The target is an HTTM-like domain-containing protein from Actinomycetes.

Target sequence: MAGNEDVPVDKALKRVEQISSLGLVLASLEFLTQPQVFTDTGLLSWQVERSRHKWTAGKAGDLLDYLFKPPGIYLIYQLRLAAAVALVNPYSSKKVRDVAVAYIAATNYLLHFRIRYGTDGTEHMSLLTYATLTASRIFANDEKAKEACAWFLAGQTNLSYFAAGLSKLVGAPWRNGMAMPGIFRTTVYGDKRVYELLKSRPRLARAAGWGVVASELAMPLMMAAPKLPAWAMLGMGGGFHVGNAVFMGLNRFVYSFVGTYPAVVHVAKHMSANDVARLADFFRKLRRG

Starting minibinder sequence: MKKKKKKRRLKIAKFFIKLLKFMKIHIKIFSGYDSPEAIIKLKFLEGIEKELEEEMEEEEEKQ

Co-folded model of the target and the binder:
């Protein structure tokens, strides 16, 4: 987004683009430094994933072999890395940025069919972010459309936190402290030092579980107080995700969610009394149904 | 001017409705709709989609 930076929504969307793309730099490097995962014997083997899609049995699947097997898949990620770097760079031209956003949006959709194993919230948010950034370019001369883009990103970010927090709140393992030790025991999120600490300290484990639940539920509420909670939200959200990245190896969560925070801050600063009333009415309707 | 603004609002609403439908499919395929988190997200997205559809129908009826 190479729009007029004096327009608040253009500034917010450009910052979303830059921060989110920093996450894609890291994600692309992660895959490019472990190319064996894409081979026929790797965890992300296309042979396995292709067998899940019956429509790929014919010539369409044979064509996709060129894209999704080595070396094609490496080229896709190399180009995604280059595009992401261009978007992080504030001095890239408008044409370069437009091409980079389009490429990332298109390959986000394409890779939707390539990487089905272990889908997480970061891939969901990245898909939404770059689809929305593309929409902001299609409607570039329409400030209301760009505001809708910012509102959509802010809404999706807060929905993600609220859903995660509420789902944990209704789960007994999160309330009784069993969830946190269990998570750190797993191969995916495991950290032996943290697991042993939490196993030996059940009150600490319960406090950590409630801390996660409270943090995720508090994030949407902080949008309602736009002056103070915007900066507190950035600190709390950033701290929460940094902690996740350090102890659970979830680096992608940092940039996919924090990348939308400029849109969240923009919406919080510009929320009118009418907007608040419409949100309250929407939640009233949703609760009754 | 009024018709041009209405046409633009319709295009924007249609884009977001399509994106919401894609999001629901994505959640069902990759998260499953048995998880509590997926159930909550789907309910919210359906609520948002319904509100947008109602706004579009109201705008079309004013023609």
């Amino acid at each position: 987004m190479a729009g007029n930076e004096d327009v608040p929504v253009d500034k917010a969307l450009k910052r979303v683009e830059q921060i989110s793309s920093l996450g894609l730099v890291l994600a692309s490097l992660e895959f490019l430094t472990q190319p064996q995962v894409f081979t026929d014997t790797g965890l992300l083997s296309w042979q396995v994933e292709r067998s899940r899609h019956k429509w790929t049995a014919g010539k369409a699947g044979d064509l996709l072999d060129y894209l999704f097997k080595p070396p094609g898949i490496y080229l896709i990620y190399q180009l995604r890395l280059a595009a992401a770097v261009a978007l992080v760079n504030p001095y890239s031209s408008k044409k370069v940025r437009d091409v980079a956003v389009a490429y990332i949006a298109a390959t986000n959709y394409l890779l939707h069919f390539r990487i089905r194993y272990g889908t997480d919230g970061t891939e969901h948010m990245s898909l939404l972010t770059y689809a929305t950034l593309t929409a902001s370019r299609i409607f570039a001369n329409d400030e209301k459309a760009k505001e809708a883009c910012a509102w959509f990103l802010a809404g999706q970010t807060n929905l993600s936190y609220f859903a995660a927090g509420l789902s944990k709140l209704v789960g007994a393992p999160w309330r009784n402290g069993m969830a946190m030790p269990g998570i750190f025991r797993t191969t995916v999120y495991g950290d032996k030092r943290v697991y042993e600490l939490l196993k030996s300290r059940p009150r600490l484990a319960r406090a950590a579980g409630w801390g996660v639940v409270a943090s995720e539920l508090a994030m949407p509420l902080m949008m309602a107080a736009p002056k103070l909670p915007a900066w507190a939200m950035l600190g709390m959200g950033g701290g929460f995700h940094v902690g996740n990245a350090v102890f659970m190896g979830l680096n992608r969560f940092v940039y996919s969610f924090v990348g939308t925070y400029p849109a969240v801050v923009h919406v919080a600063k510009h929320m009118s009394a009418n907007d608040v009333a419409r949100l309250a009415d929407f939640f009233r309707k949703l609760r009754r149904g | 001017m009024k018709k041009k603004k209405k046409k633009r609002r319709l295009k924007i609403a249609k884009f977001f409705i399509k994106l919401l439908k894609f999001m629901k499919i994505h959640i069902k395929i990759f998260s499953g709709y048995d998880s509590p988190e997926a159930i909550i997200k789907l309910k919210f997205l359906e609520g948002i989609e319904k509100e947008l559809e109602e706004e579009m129908e109201e705008e079309e009826e004013k023609q």

All structures and binding effects described here are computed predictions, and none has been measured.

The first mutant carries I40T, in the binder's second helix, and predicted affinity falls. In the starting design, I40 rests against A163, L166 and S167 on a target helix. With threonine there, the binder can no longer be placed reliably on the target. Threonine keeps the branched shape of isoleucine but is smaller and has a hydroxyl group, so it probably covers this mostly nonpolar patch less well. The starting design remains the current lead.

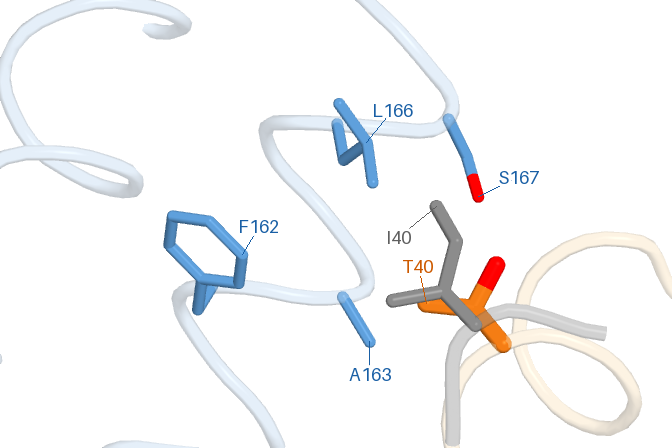
Close-up of I40T, with the old side chain in gray, the new one in orange and target residues F162, A163, L166 and S167 in blue. Each close-up shows one of several predicted models, with close polar atoms joined by dashes; the text follows the consensus of the predictions, so the two can differ.

At the next position along, K41M has a negative predicted effect. The binder's K41 lies against target A163, and the methionine mutant has no dependable bound position. Methionine could in principle make a similar nonpolar contact, and the lysine has no salt bridge to lose, so the contacts do not explain the result. The substitution is dropped.

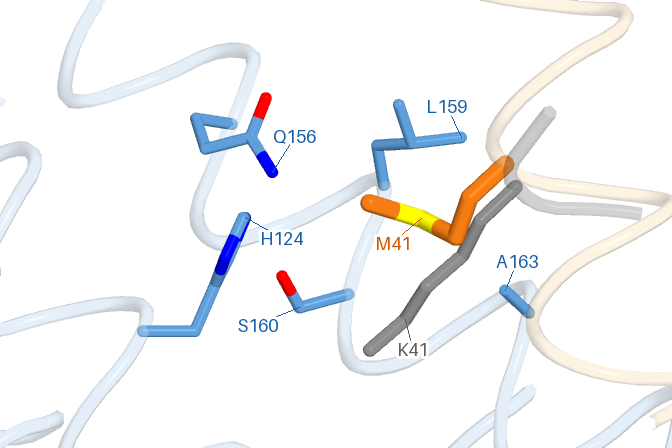
Close-up of K41M with target residues H124, Q156, L159, S160 and A163.

With E51A, further along the second helix, predicted affinity is essentially unchanged. Binder E51 touches target F282 and forms a salt bridge with K285, whereas alanine only grazes F282. Elsewhere, binder R9 picks up a salt bridge to D142 and a contact with K144, while R8 loses its packing against D142 and F44 loses F282. Either these shifts offset each other or the K285 bridge contributes little. The current lead stays as it is.

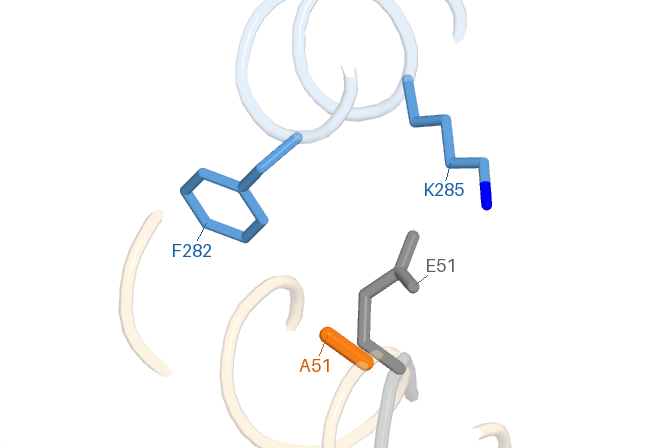
Close-up of E51A with target residues F282 and K285.

Substituting E37Y, near the start of the second helix, has a neutral predicted effect. Tyrosine lies against the same target residues as the glutamate, A163 and A164, so the larger ring finds no new partner. Binder L19 gains A131 and P36 gains V170, K41 trades A163 for L159, and F22 and F44 lose L127 and F282 respectively. The target's alanines offer no charge to pair with, which may be why either side chain serves. E37 is retained.

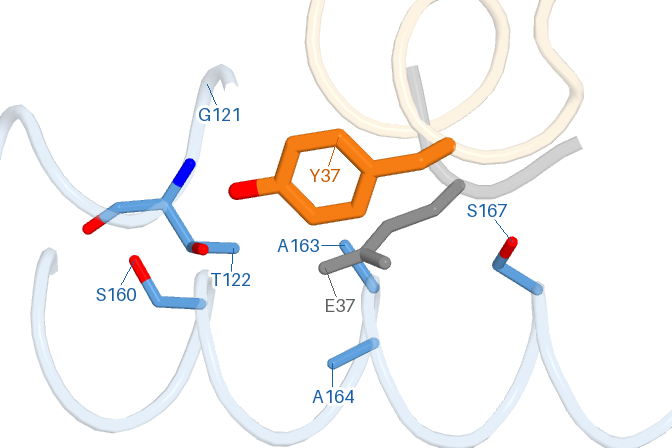
Close-up of E37Y with target residues G121, T122, S160, A163, A164 and S167.

In the binder's first helix, L19A makes the modelled interface deteriorate. Leucine reaches target L128 and F152, both hydrophobic, and with alanine in its place the binding arrangement becomes uncertain. A methyl group is probably too short to fill the space between the two, leaving a gap in the packing. The current lead keeps L19.

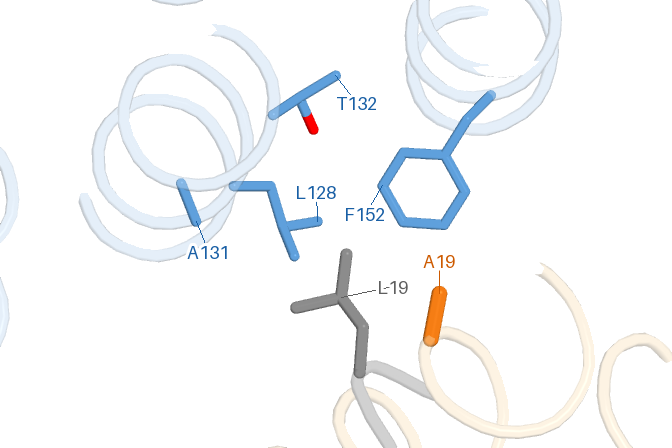
Close-up of L19A with target residues L128, A131, T132 and F152.

The R8N mutant alters an earlier part of the first helix, and predicted affinity rises. Arginine leans on target D142 and forms a salt bridge with it, while asparagine instead contacts F139, another target loop residue. Binder R9 gains a contact with K144, F16 with T132 and L19 with A131, although I27 loses H124. The shorter, neutral side chain may let the helix settle more closely against the target, which would outweigh the lost charge pair. R8N is carried forward, and this mutant becomes the current lead.

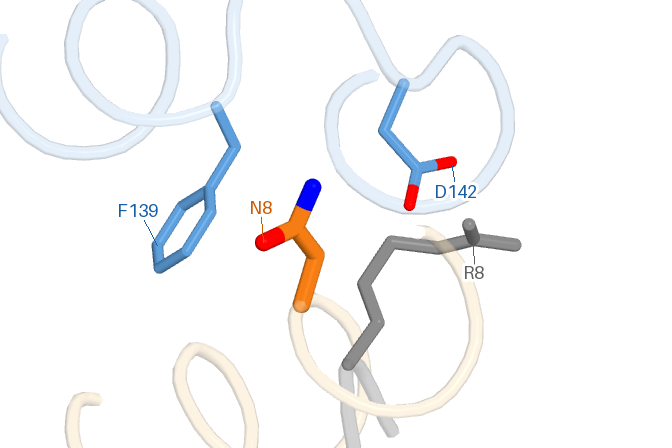
Close-up of R8N with target residues F139 and D142.

On this background, the predicted effect of L19W is negative. Binder L19 now sits among target L128, A131 and F152, and the tryptophan mutant cannot be positioned with any certainty. The indole ring is probably too bulky for the space. Taken with L19A, this suggests that fit matters as well as hydrophobicity, since both a smaller and a larger nonpolar side chain fare worse. Leucine stays.

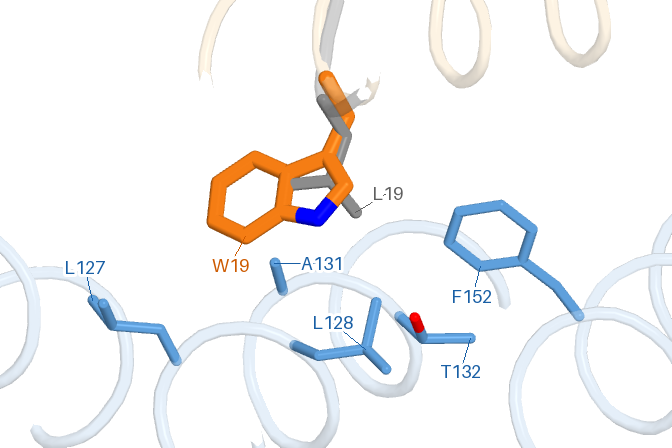
Close-up of L19W with target residues L127, L128, A131, T132 and F152.

R9W, also in the first helix, leaves predicted affinity about level. Binder R9 touches target K144, bringing like charges close together. Tryptophan removes that pairing and lies against A148 instead. The exchange looks favorable on paper, but the repulsion may be weak where flexible side chains can reach water, and an alanine offers a large ring little surface. The current lead is unchanged.

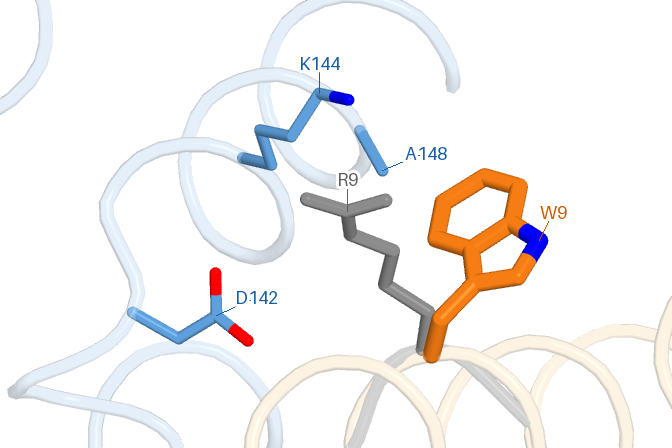
Close-up of R9W with target residues D142, K144 and A148.

E51A is next made in the lead that carries R8N, and the modelled interface neither improves nor deteriorates. The binder's glutamate again contacts target F282 and pairs with K285, while alanine makes no lasting contact with the target. The same result on two backgrounds suggests that this salt bridge is dispensable, perhaps because water solvates both charges well when they are apart. With nothing gained, E51 is kept.

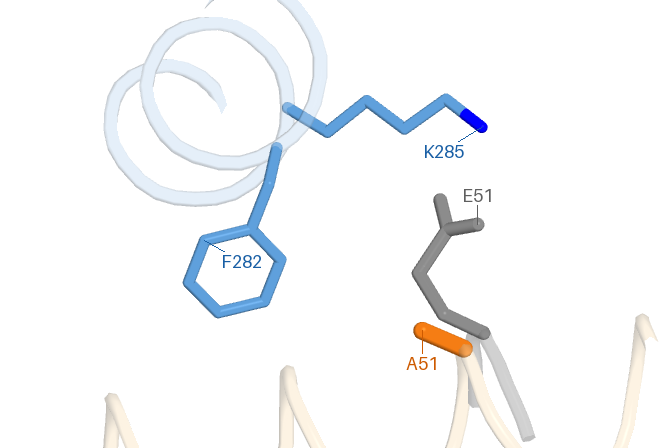
Close-up of E51A, on the R8N background, with target residues F282 and K285.

With I40Y in the second helix, predicted affinity falls sharply. The binder's isoleucine fits against target A163, L166 and S167, whereas the tyrosine mutant yields no trustworthy bound structure. A long, rigid phenol ring probably cannot be accommodated so close to the target helix. Threonine and tyrosine both change the size of the side chain and both add a hydroxyl, so the site appears to prefer a medium-sized aliphatic residue. I40 remains in the current lead.

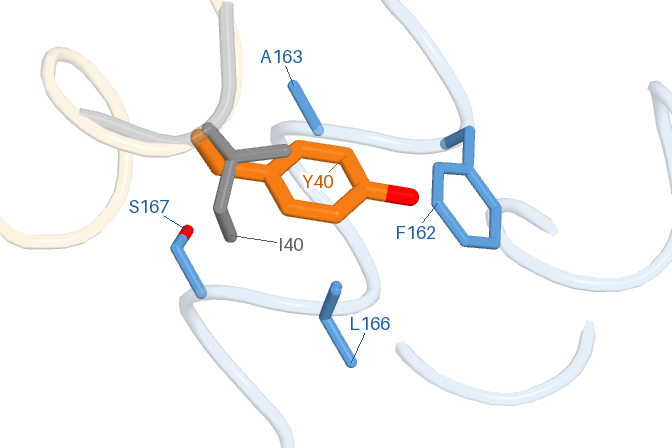
Close-up of I40Y, laid onto the earlier design's pose, with target residues F162, A163, L166 and S167.

The M23Q mutant changes the first helix, and the modelled interface improves greatly. In the current lead, binder M23 contacts only target L128. Glutamine keeps that contact, adds packing against H124 and forms hydrogen bonds with H124 and Q156. It is about as long as methionine, but its amide can both donate and accept hydrogen bonds. The likely reason for the gain is that it satisfies polar target groups beside the hydrophobic patch while still covering L128. M23Q joins R8N in the current lead.

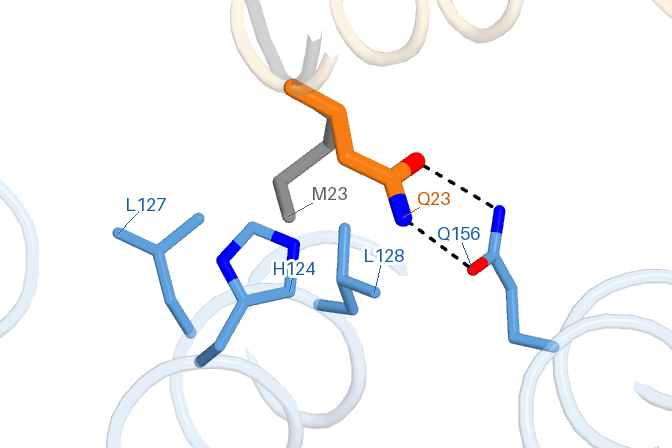
Close-up of M23Q with target residues H124, L127, L128 and Q156.

Toward the end of the first helix, I29Q has a positive predicted effect. Binder I29 has no persistent contact with the target, and glutamine only brushes the target loop residue R116. In the second helix, K41 gains S160 and I40 loses S167. These small changes do not clearly account for the gain, though a polar residue may suit a position that the target leaves uncovered. The substitution is adopted, so the current lead carries R8N, M23Q and I29Q.

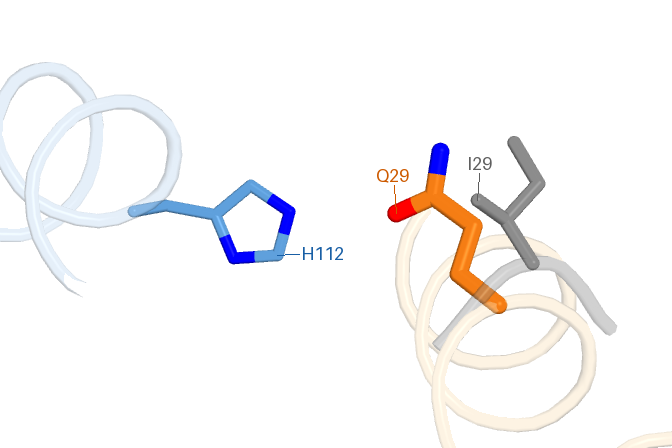
Close-up of I29Q with target residue H112.

Predicted affinity holds steady with K50R, in the second helix. The binder's lysine does not engage the target consistently, and arginine makes only a glancing contact with L286, while I40 regains S167. The swap preserves the positive charge at a peripheral position, which probably explains why it matters so little. It is not carried forward.

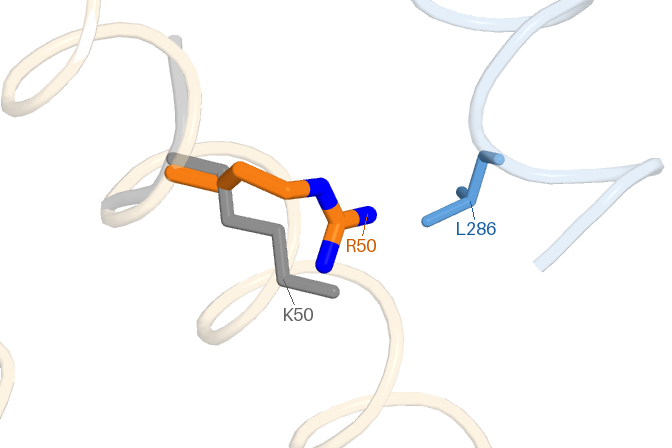
Close-up of K50R with target residue L286.

When F44N is introduced in the middle of the second helix, the modelled interface deteriorates. Binder F44 nestles into a hydrophobic cluster formed by target L159, F162, F282, F283 and L286. Asparagine still reaches L159 and L286 but loses the phenylalanines, and binder K41 loses S160. A small amide probably cannot replace the ring's aromatic packing, and these nonpolar side chains offer it no hydrogen bonds. The current lead keeps F44.

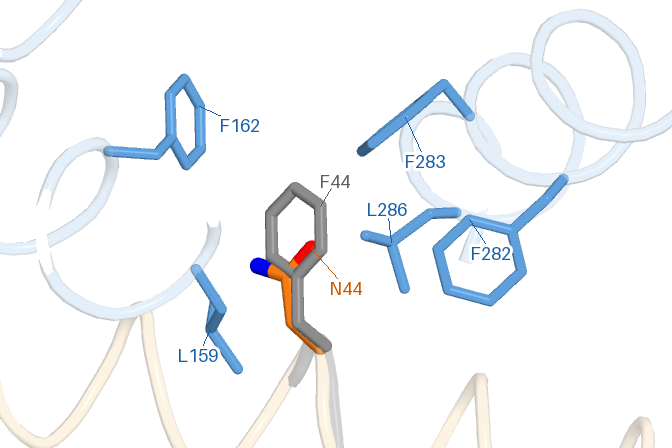
Close-up of F44N with target residues L159, F162, F282, F283 and L286.

The best design overall combines R8N, M23Q and I29Q. Its predicted binding is far better than that of the starting design, and its interface is modelled with confidence.

Final sequence: MKKKKKKNRLKIAKFFIKLLKFQKIHIKQFSGYDSPEAIIKLKFLEGIEKELEEEMEEEEEKQ

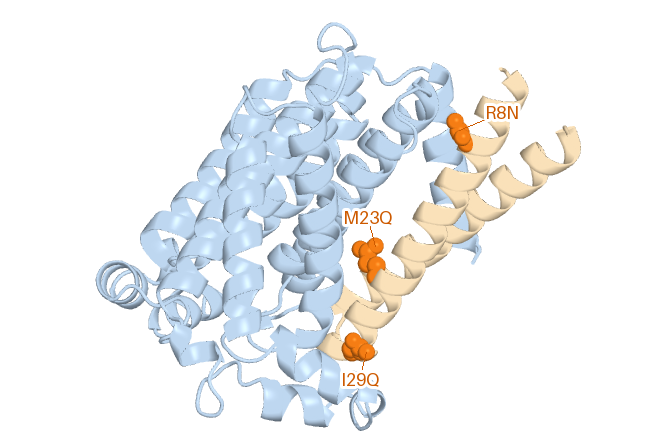
The whole final complex, with the target in pale blue, the binder in pale orange and the side chains that differ from the start as orange spheres.

For this target, the predictions favor well-fitted hydrophobic side chains on both binder helices. These are leucine at position 19 against target L128, A131 and F152, isoleucine at 40 against F162, A163 and L166, and phenylalanine at 44 in the cluster around F162, F282 and F283. Binder F15, F16, L20 and F22 extend the nonpolar face in the model, but they were not varied.

The predictions also favor neutral amides at selected positions. Glutamine at 23 gives the largest predicted gain, and in the final model it keeps the L128 contact and the hydrogen bond to Q156, though not the one to H124. Asparagine at 8, next to target F139, and glutamine at 29, on the margin of the interface, also help. Lysine is preferred to methionine at 41, for reasons that remain unclear.

Binder positions 9, 37, 50 and 51 tolerate the substitutions tried without benefiting from them, and the salt bridges from R8 and E51 appear expendable. What the predictions disfavor is shrinking or enlarging the side chains at 19 and 40, or putting a small polar residue in place of the ring at 44.